# Designing a minibinder for an Actinomycetes head-to-tail stopper

The target is the head-to-tail stopper from Actinomycetes: MIFHDKVQIRMEVPTGEEDAHGNPIVDITEADTRAEVFPLDTANSIDQSGRVISRYRMVLRTDVDIPSDIGSALTMRWSGFSGVLLVDGTVERHMLRGRLHHYELITKAVT

The starting minibinder is: DDDDDYESALTLAYSLIRTYGLSNADQLEAFVDTFDRAREYIKDMSDENARRYVELQFRFFLEDQ

Co-folded model of the target and the binder:
């Protein structure tokens, strides 16, 4: 089976409307999605300072539609990391035969 | 360094092409394009994870046909 990892995603997507105080009204989507997670800065030496790996490339199935301009409104949790992960850069839309096939992104930790 | 990691991944890609019998020109072109883009992504991965990534991308291509 591919997509061996489960990642919880949370997105805040503006509706285009405002509440009575002028704040944007957002739709919140929280869902589990299937993924493959690839560590990028693997510590593999005893001399490494116990730095926590927070850079991952995630390959996400298209179970939930992710807007291309979601940016910092997308957060992720995954059992291999004890905190919240953010997108470092943009969410990549990977096409196969002219159709959206999957998403890829690079994570970073909340500072 | 980066060139050594790329050559290892290229060797893996050729072994996968031979193993899965890619003979269709469109399949081969799509695989090569995917592999070339993967070079930037896998340079920070361990050898094991780079192999996982390339195999995953190749399986996507096979399953979509």

Every structure and binding outcome here is a computer prediction, not a measurement.

## p.Gln57Ser and p.Phe60Gln

Binder Gln57 hydrogen-bonds to target Glu104, while binder Phe60 rests against target Phe3, Val59, His101 and His102. Tighter or looser binding after both mutations? Far looser, as predicted, with no reliable placement of the binder. Shortening a hydrogen-bond partner and removing a ring could each contribute.

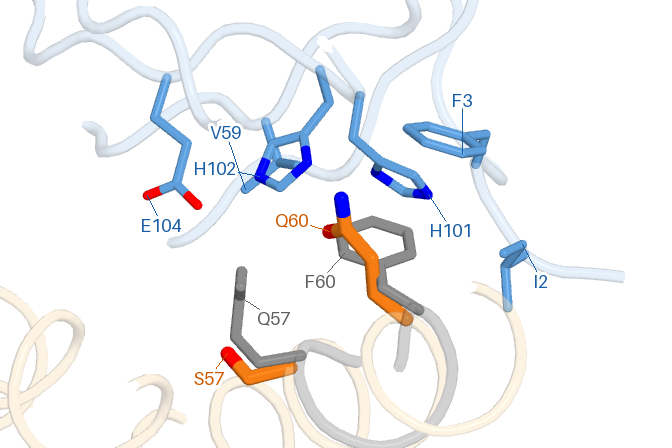
p.Gln57Ser and p.Phe60Gln on the baseline pose, with old side chains gray, new ones orange, and target residues including Phe3, Val59 and Glu104 blue. Here and below, any dashes link polar atoms that lie close in one sampled model; the text goes by what most predictions agree on, which may be fewer bonds.

## p.Asp26Pro and p.Tyr41Trp

Binder Asp26 has no lasting contact, and Tyr41 leans on target Arg57. Does this pair strengthen, weaken or preserve binding? Preserves it, by this estimate. Pro26 stays unengaged, while the larger Trp41 also reaches target Leu40 and Ile106, to no apparent benefit.

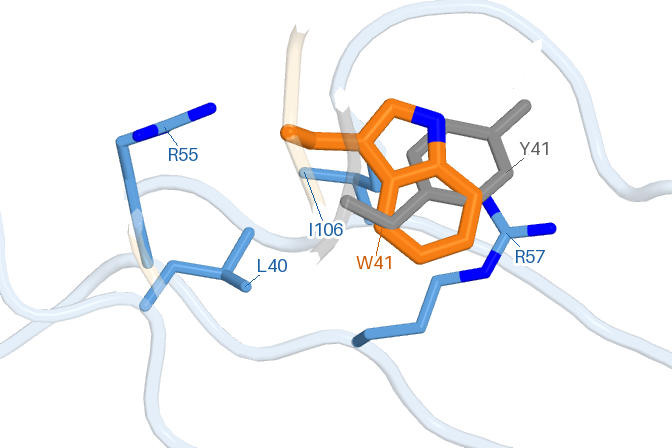
p.Tyr41Trp near target Leu40, Arg57 and Ile106, with the old binder overlaid on the new pose.

## p.Tyr41Asn

Now a small amide replaces that ring beside target Arg57. A help, a hindrance, or neither? Neither, really, in the prediction. Asn41 keeps the contact and adds a hydrogen bond to it, so a ring seems dispensable here.

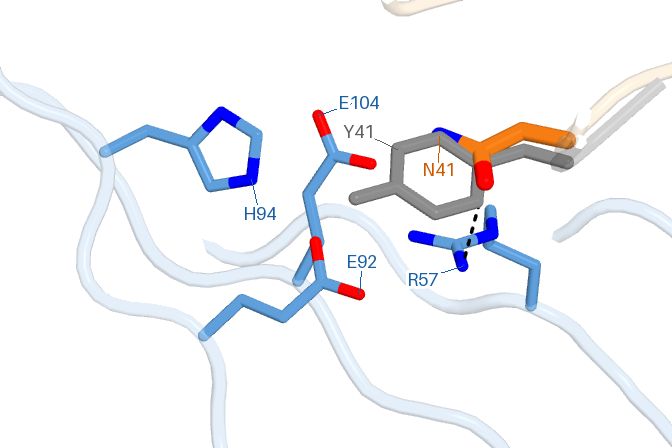
p.Tyr41Asn beside target Arg57 and Glu104.

## p.Tyr41Met and p.Asn49Ile

Binder Tyr41 meets target Arg57, and binder Asn49 only grazes target Phe38 and Pro39. Is binding better with two hydrophobic replacements? Not better; the prediction is essentially unchanged. Met41 keeps its partner and Ile49 settles against both of its neighbors, but extra contact need not bring a gain.

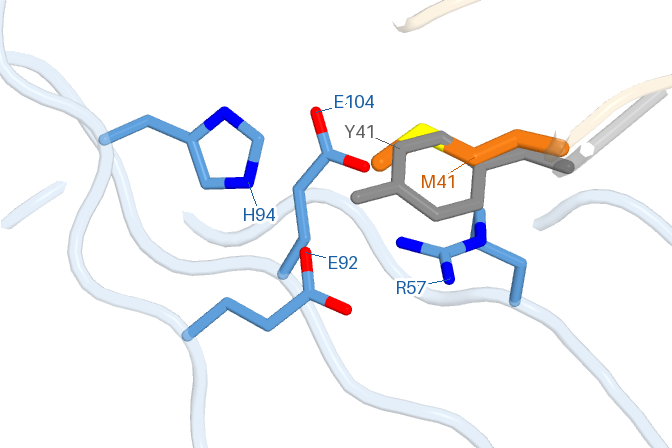
p.Tyr41Met beside target Arg57 and His94.

## p.Tyr53Leu, p.Leu56Tyr and p.Phe61Leu

In the binder's third helix, Tyr53 covers target Phe38, Arg57 and Val59 and hydrogen-bonds to Glu104. Binder Leu56 touches target Ile2, Glu36, Phe38 and Val59, and binder Phe61 touches target Arg97. Is this trio likely to hurt? Yes, badly: no dependable complex is predicted. Leucine cannot supply tyrosine's hydrogen bond, and Tyr56 may crowd its patch, but the effects cannot be separated.

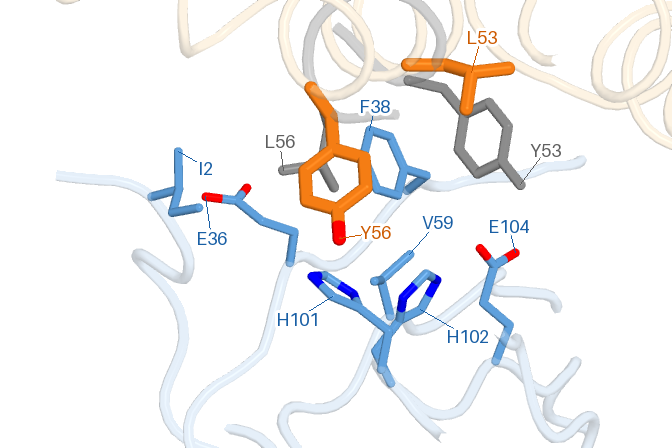
p.Tyr53Leu and p.Leu56Tyr on the baseline pose, near target Phe38, Val59 and Glu104.

## p.Tyr41Met and p.Arg52Asn

Binder Tyr41 contacts target Arg57. Binder Arg52 forms a salt bridge with target Glu36, hydrogen-bonds to the Val37 backbone and lies against Phe38. Tighter or looser? Looser, the prediction says. Met41 retains its contact, but Asn52 merely brushes target Phe38. Since Met41 was tolerated earlier, losing arginine is the likelier cause.

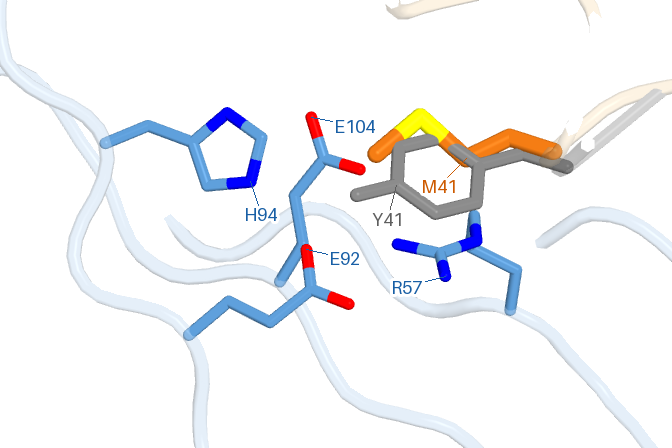
p.Tyr41Met near target Arg57 and Glu92.

## p.Arg52Glu

This mutation reverses the binder's charge opposite target Glu36. What is your best estimate of its effect on binding? Weakens it greatly, by this estimate, leaving no credible pose. Glutamate probably repels the former partner and cannot donate the backbone hydrogen bond.

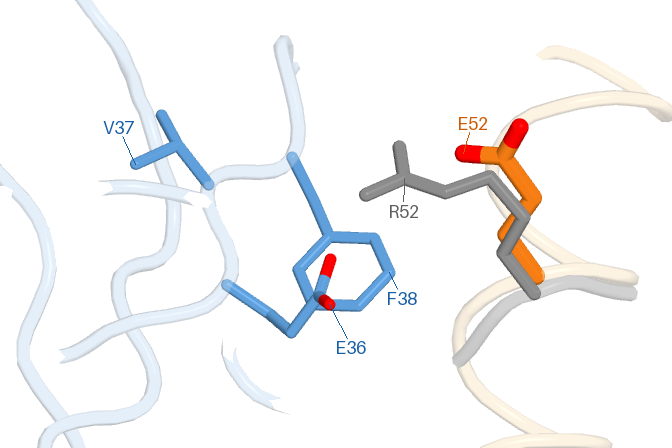
p.Arg52Glu on the baseline pose, facing target Glu36, Val37 and Phe38.

## p.Tyr41Pro and p.Phe61Gln

Binder Tyr41 and Phe61 lean on target Arg57 and Arg97, respectively. What is your verdict on replacing both rings? A help, as computed, and this becomes the baseline. Pro41 still meets target Arg57, while Gln61 only skims target Leu96 and Arg97. These contacts do not explain the gain.

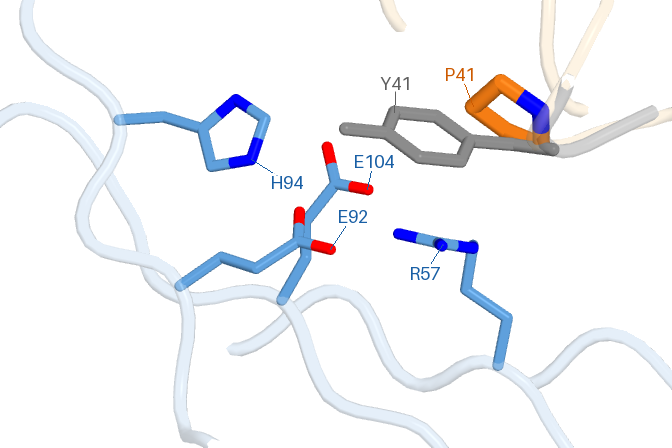
p.Tyr41Pro near target Arg57 and His94.

## p.Asp44Glu, p.Leu56Phe and p.Gln61Phe

Binder Asp44 touches target Leu40, shares a backbone hydrogen bond with Asp41 and forms a salt bridge with Arg55. Binder Leu56 sits by target Ile2, Glu36, Phe38 and Val59, while binder Gln61 is hardly engaged. Is binding better after these mutations, or not? Better, yes, in the prediction, and all three are carried forward.

The pose shifts. Glu44 adds hydrogen bonds to target Thr42, Phe56 trades target Ile2 for Met1 and Phe3, and Phe61 now meets target His101 and His102. Binder Asp26 and Ala30 also reach target Arg97 and Leu96, respectively. Fuller aromatic packing and a longer acid may both contribute.

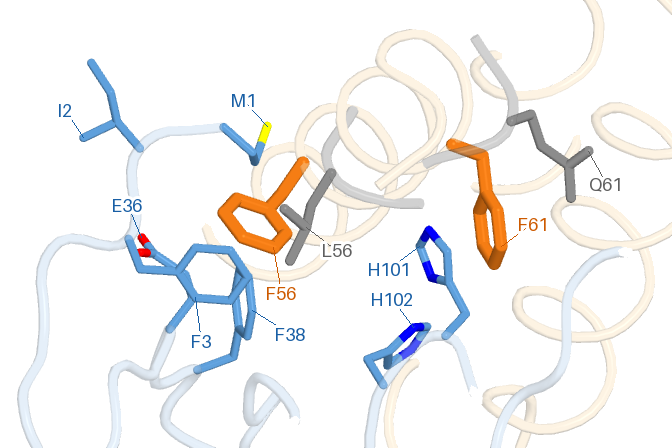
p.Leu56Phe and p.Gln61Phe among target Met1, Phe3, Phe38, His101 and His102.

## p.Met45Ile

Binder Met45, in a loop, nestles against target Phe38, Leu40 and Arg57. Is another hydrophobic residue likely to hurt? Yes, severely: the prediction finds no trustworthy pose. Branched isoleucine probably cannot follow methionine's long, flexible path.

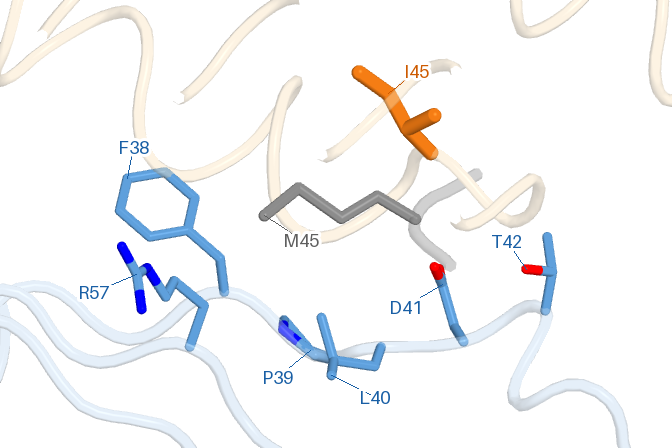
p.Met45Ile on the baseline pose, near target Phe38, Leu40 and Arg57.

## p.Arg37Lys and p.Phe60Tyr

Binder Arg37 hydrogen-bonds to the target's Arg93 backbone and rests on His94. Binder Phe60 contacts target Met1, Phe3, Val59, His101 and His102. Tighter or looser after two conservative mutations? Much looser, as modelled. Lys37 holds no steady contact. Tyr60 gains target Arg61 and a hydrogen bond to the His101 backbone, but leaves Met1 and Val59. Either lost arginine geometry or displaced packing could be responsible.

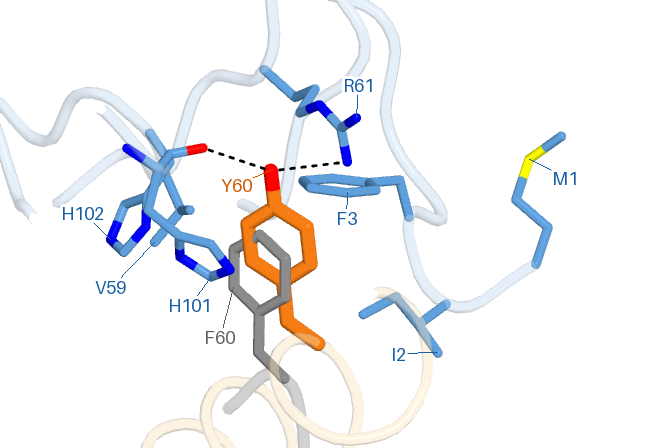
p.Phe60Tyr near target Phe3, Val59, Arg61 and His101.

## p.Asp2Met, p.Phe60His and p.Phe61Leu

Binder Asp2 grazes target Asn44. Binder Phe60 occupies the patch around target Phe3 and Val59, and both it and Phe61 touch target His101 and His102. Is binding strengthened, weakened or preserved? Weakened, by this estimate. Met2 and Leu61 lack lasting contacts, and His60 keeps only target Met1 and His101. Thinner aromatic packing is a plausible cause.

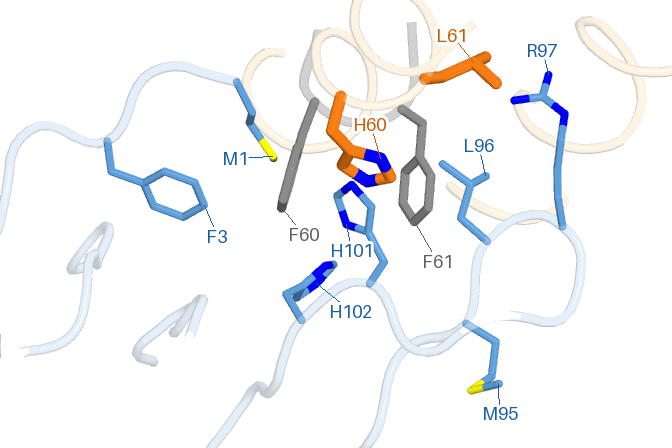
p.Phe60His and p.Phe61Leu near target Met1, Phe3, His101 and His102.

## p.Asn24Asp

Binder Asn24, in a loop, just brushes target Arg97. Is an acid here a help, a hindrance, or neither? A predicted help, giving a new baseline. Asp24 forms a salt bridge with that arginine, so complementary charge, at almost unchanged size, likely explains the gain.

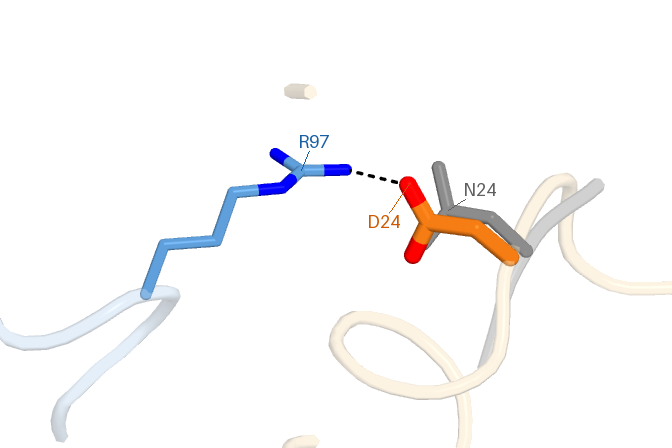
p.Asn24Asp beside target Arg97.

## p.Arg37Glu

Binder Arg37, which engages the target's Arg93 backbone and His94, now becomes an acid. Is binding better, or not? Not; it is predicted to be far worse. Glu37 hydrogen-bonds to target His94, but loses the backbone bond and sits near target Glu92, where like charges probably repel.

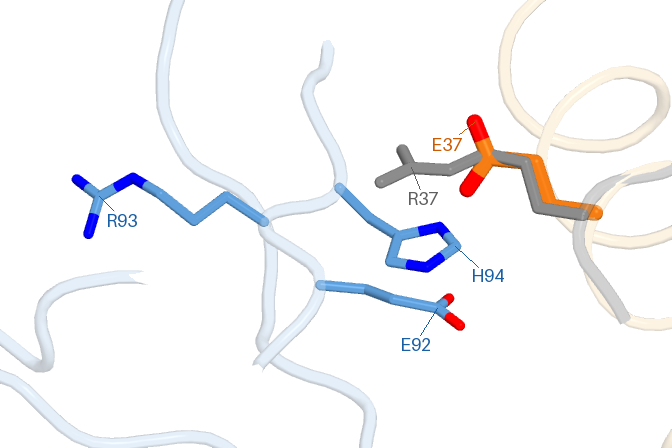
p.Arg37Glu facing target Glu92, Arg93 and His94.

## p.Glu44Asp, p.Met45Leu and p.Glu63Tyr

Binder Glu44 engages target Leu40, Asp41, Thr42, Ser45 and Arg55. Binder Met45 touches target Phe38, Leu40 and Arg57, and binder Glu63 skims target Met1. Are these mutations likely to hurt? Yes, a large loss is predicted. Asp44 hardly reaches the target, Leu45 keeps only target Leu40, and Tyr63 is unengaged. The shorter side chains may unseat the binder, whose Asp24 also loses its salt bridge.

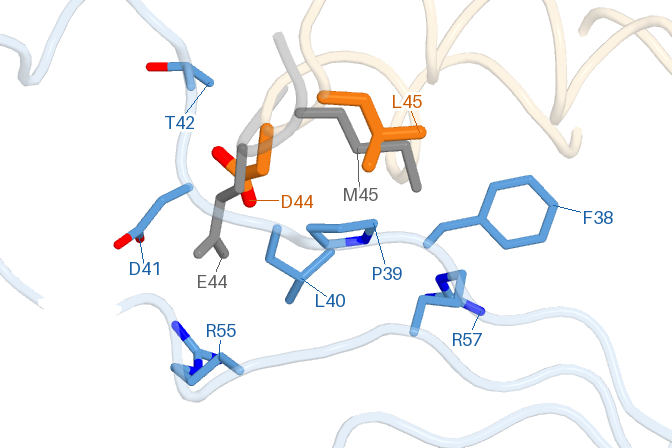
p.Glu44Asp and p.Met45Leu near target Phe38, Leu40, Arg55 and Arg57.

## p.Glu44Gln, p.Phe56Tyr and p.Phe60Ala

Binder Glu44 pairs with target Arg55, while binder Phe56 and Phe60 share target Met1, Phe3 and Val59. Tighter or looser? Far looser in the prediction, with no convincing pose. The lost charge, added hydroxyl and missing ring are all plausible causes.

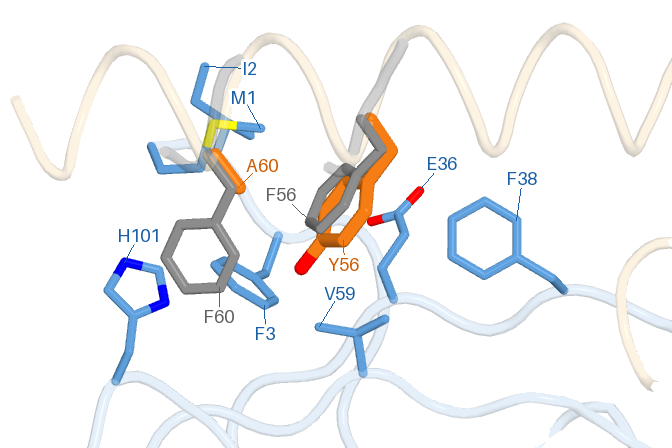
p.Phe56Tyr and p.Phe60Ala on the baseline pose, near target Phe3, Phe38 and Val59.

## p.Asp5Tyr, p.Arg37Lys and p.Glu44Asp

Binder Asp5 grazes target Thr42, binder Arg37 holds target Arg93 and His94, and binder Glu44 bonds to target Asp41, Thr42, Ser45 and Arg55. How would you estimate the effect on binding? It weakens sharply, by this estimate. Tyr5 and Lys37 make no stable contact, and Asp44 keeps its salt bridge but loses target Thr42 and Ser45. Preserving charge apparently does not suffice.

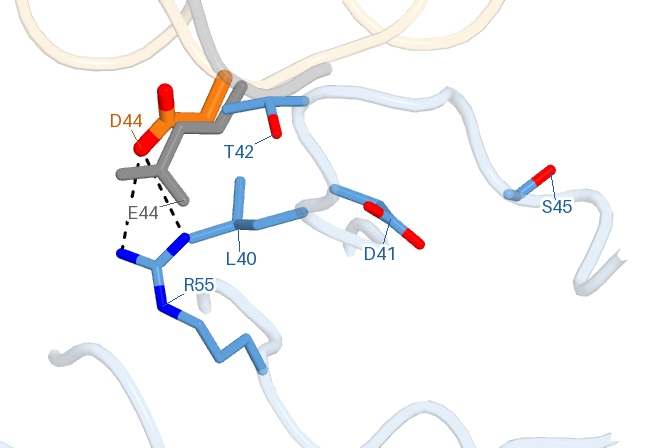
p.Glu44Asp near target Thr42, Ser45 and Arg55.

## p.Met45Tyr

A ring replaces binder Met45 against target Phe38, Leu40 and Arg57. Your verdict? A major hindrance, as predicted. Tyr45 keeps all three partners, but neighboring binder Glu44 and Ser46 lose hydrogen bonds to the target, suggesting that its bulk disturbs the loop.

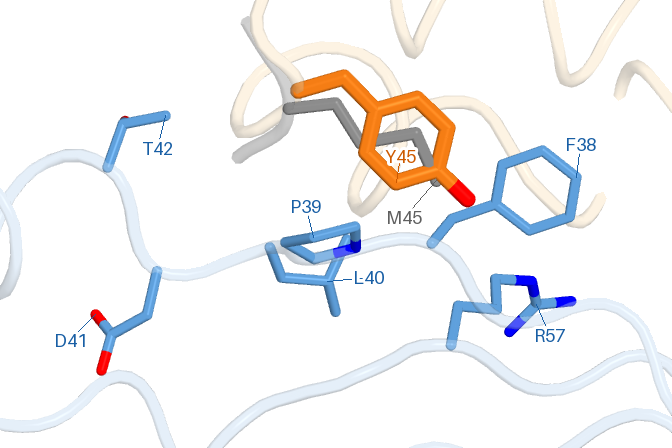
p.Met45Tyr against target Phe38, Leu40 and Arg57.

## The resulting design

The best design carries p.Asn24Asp, p.Tyr41Pro, p.Asp44Glu and p.Leu56Phe, with Phe61 restored. It is predicted to bind far better than the start, through a confidently modelled interface.

Its sequence is: DDDDDYESALTLAYSLIRTYGLSDADQLEAFVDTFDRAREPIKEMSDENARRYVEFQFRFFLEDQ

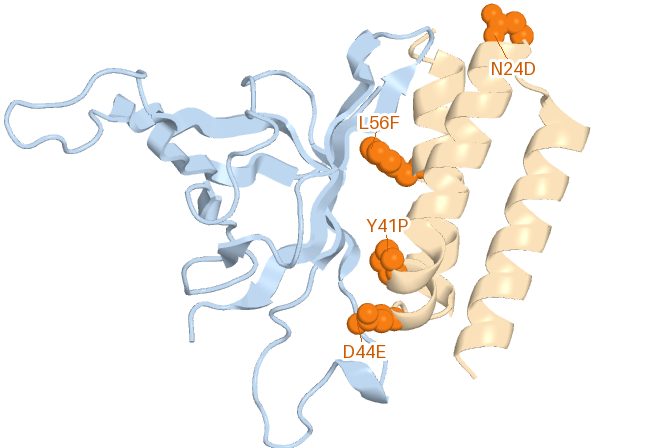
The whole final complex, with the target pale blue, the binder pale orange and side chains that differ from the start as orange spheres.

## What this target wants

The predictions favor an aromatic face on the binder's third helix. Phe56 and Phe60 cover target Met1, Phe3 and Val59, Phe61 meets target His101 and His102, and Tyr53 lies on target Phe38 and joins binder Gln57 in bonding to target Glu104. Much of this evidence comes from combined mutations, so individual shares remain uncertain.

Around that face, they favor matched charge and reach: binder Arg52 for target Glu36, binder Arg37 for the target's Arg93 backbone, binder Asp24 for target Arg97, and binder Glu44 for target Arg55 and the Asp41 to Ser45 stretch. Binder position 45 appears to need slender, flexible methionine, whereas position 41 tolerates varied side chains.

The predictions argue against acids at binder positions 37 and 52, branching or rings at 45, and, less directly, replacing Phe60 or swapping Arg37 for lysine.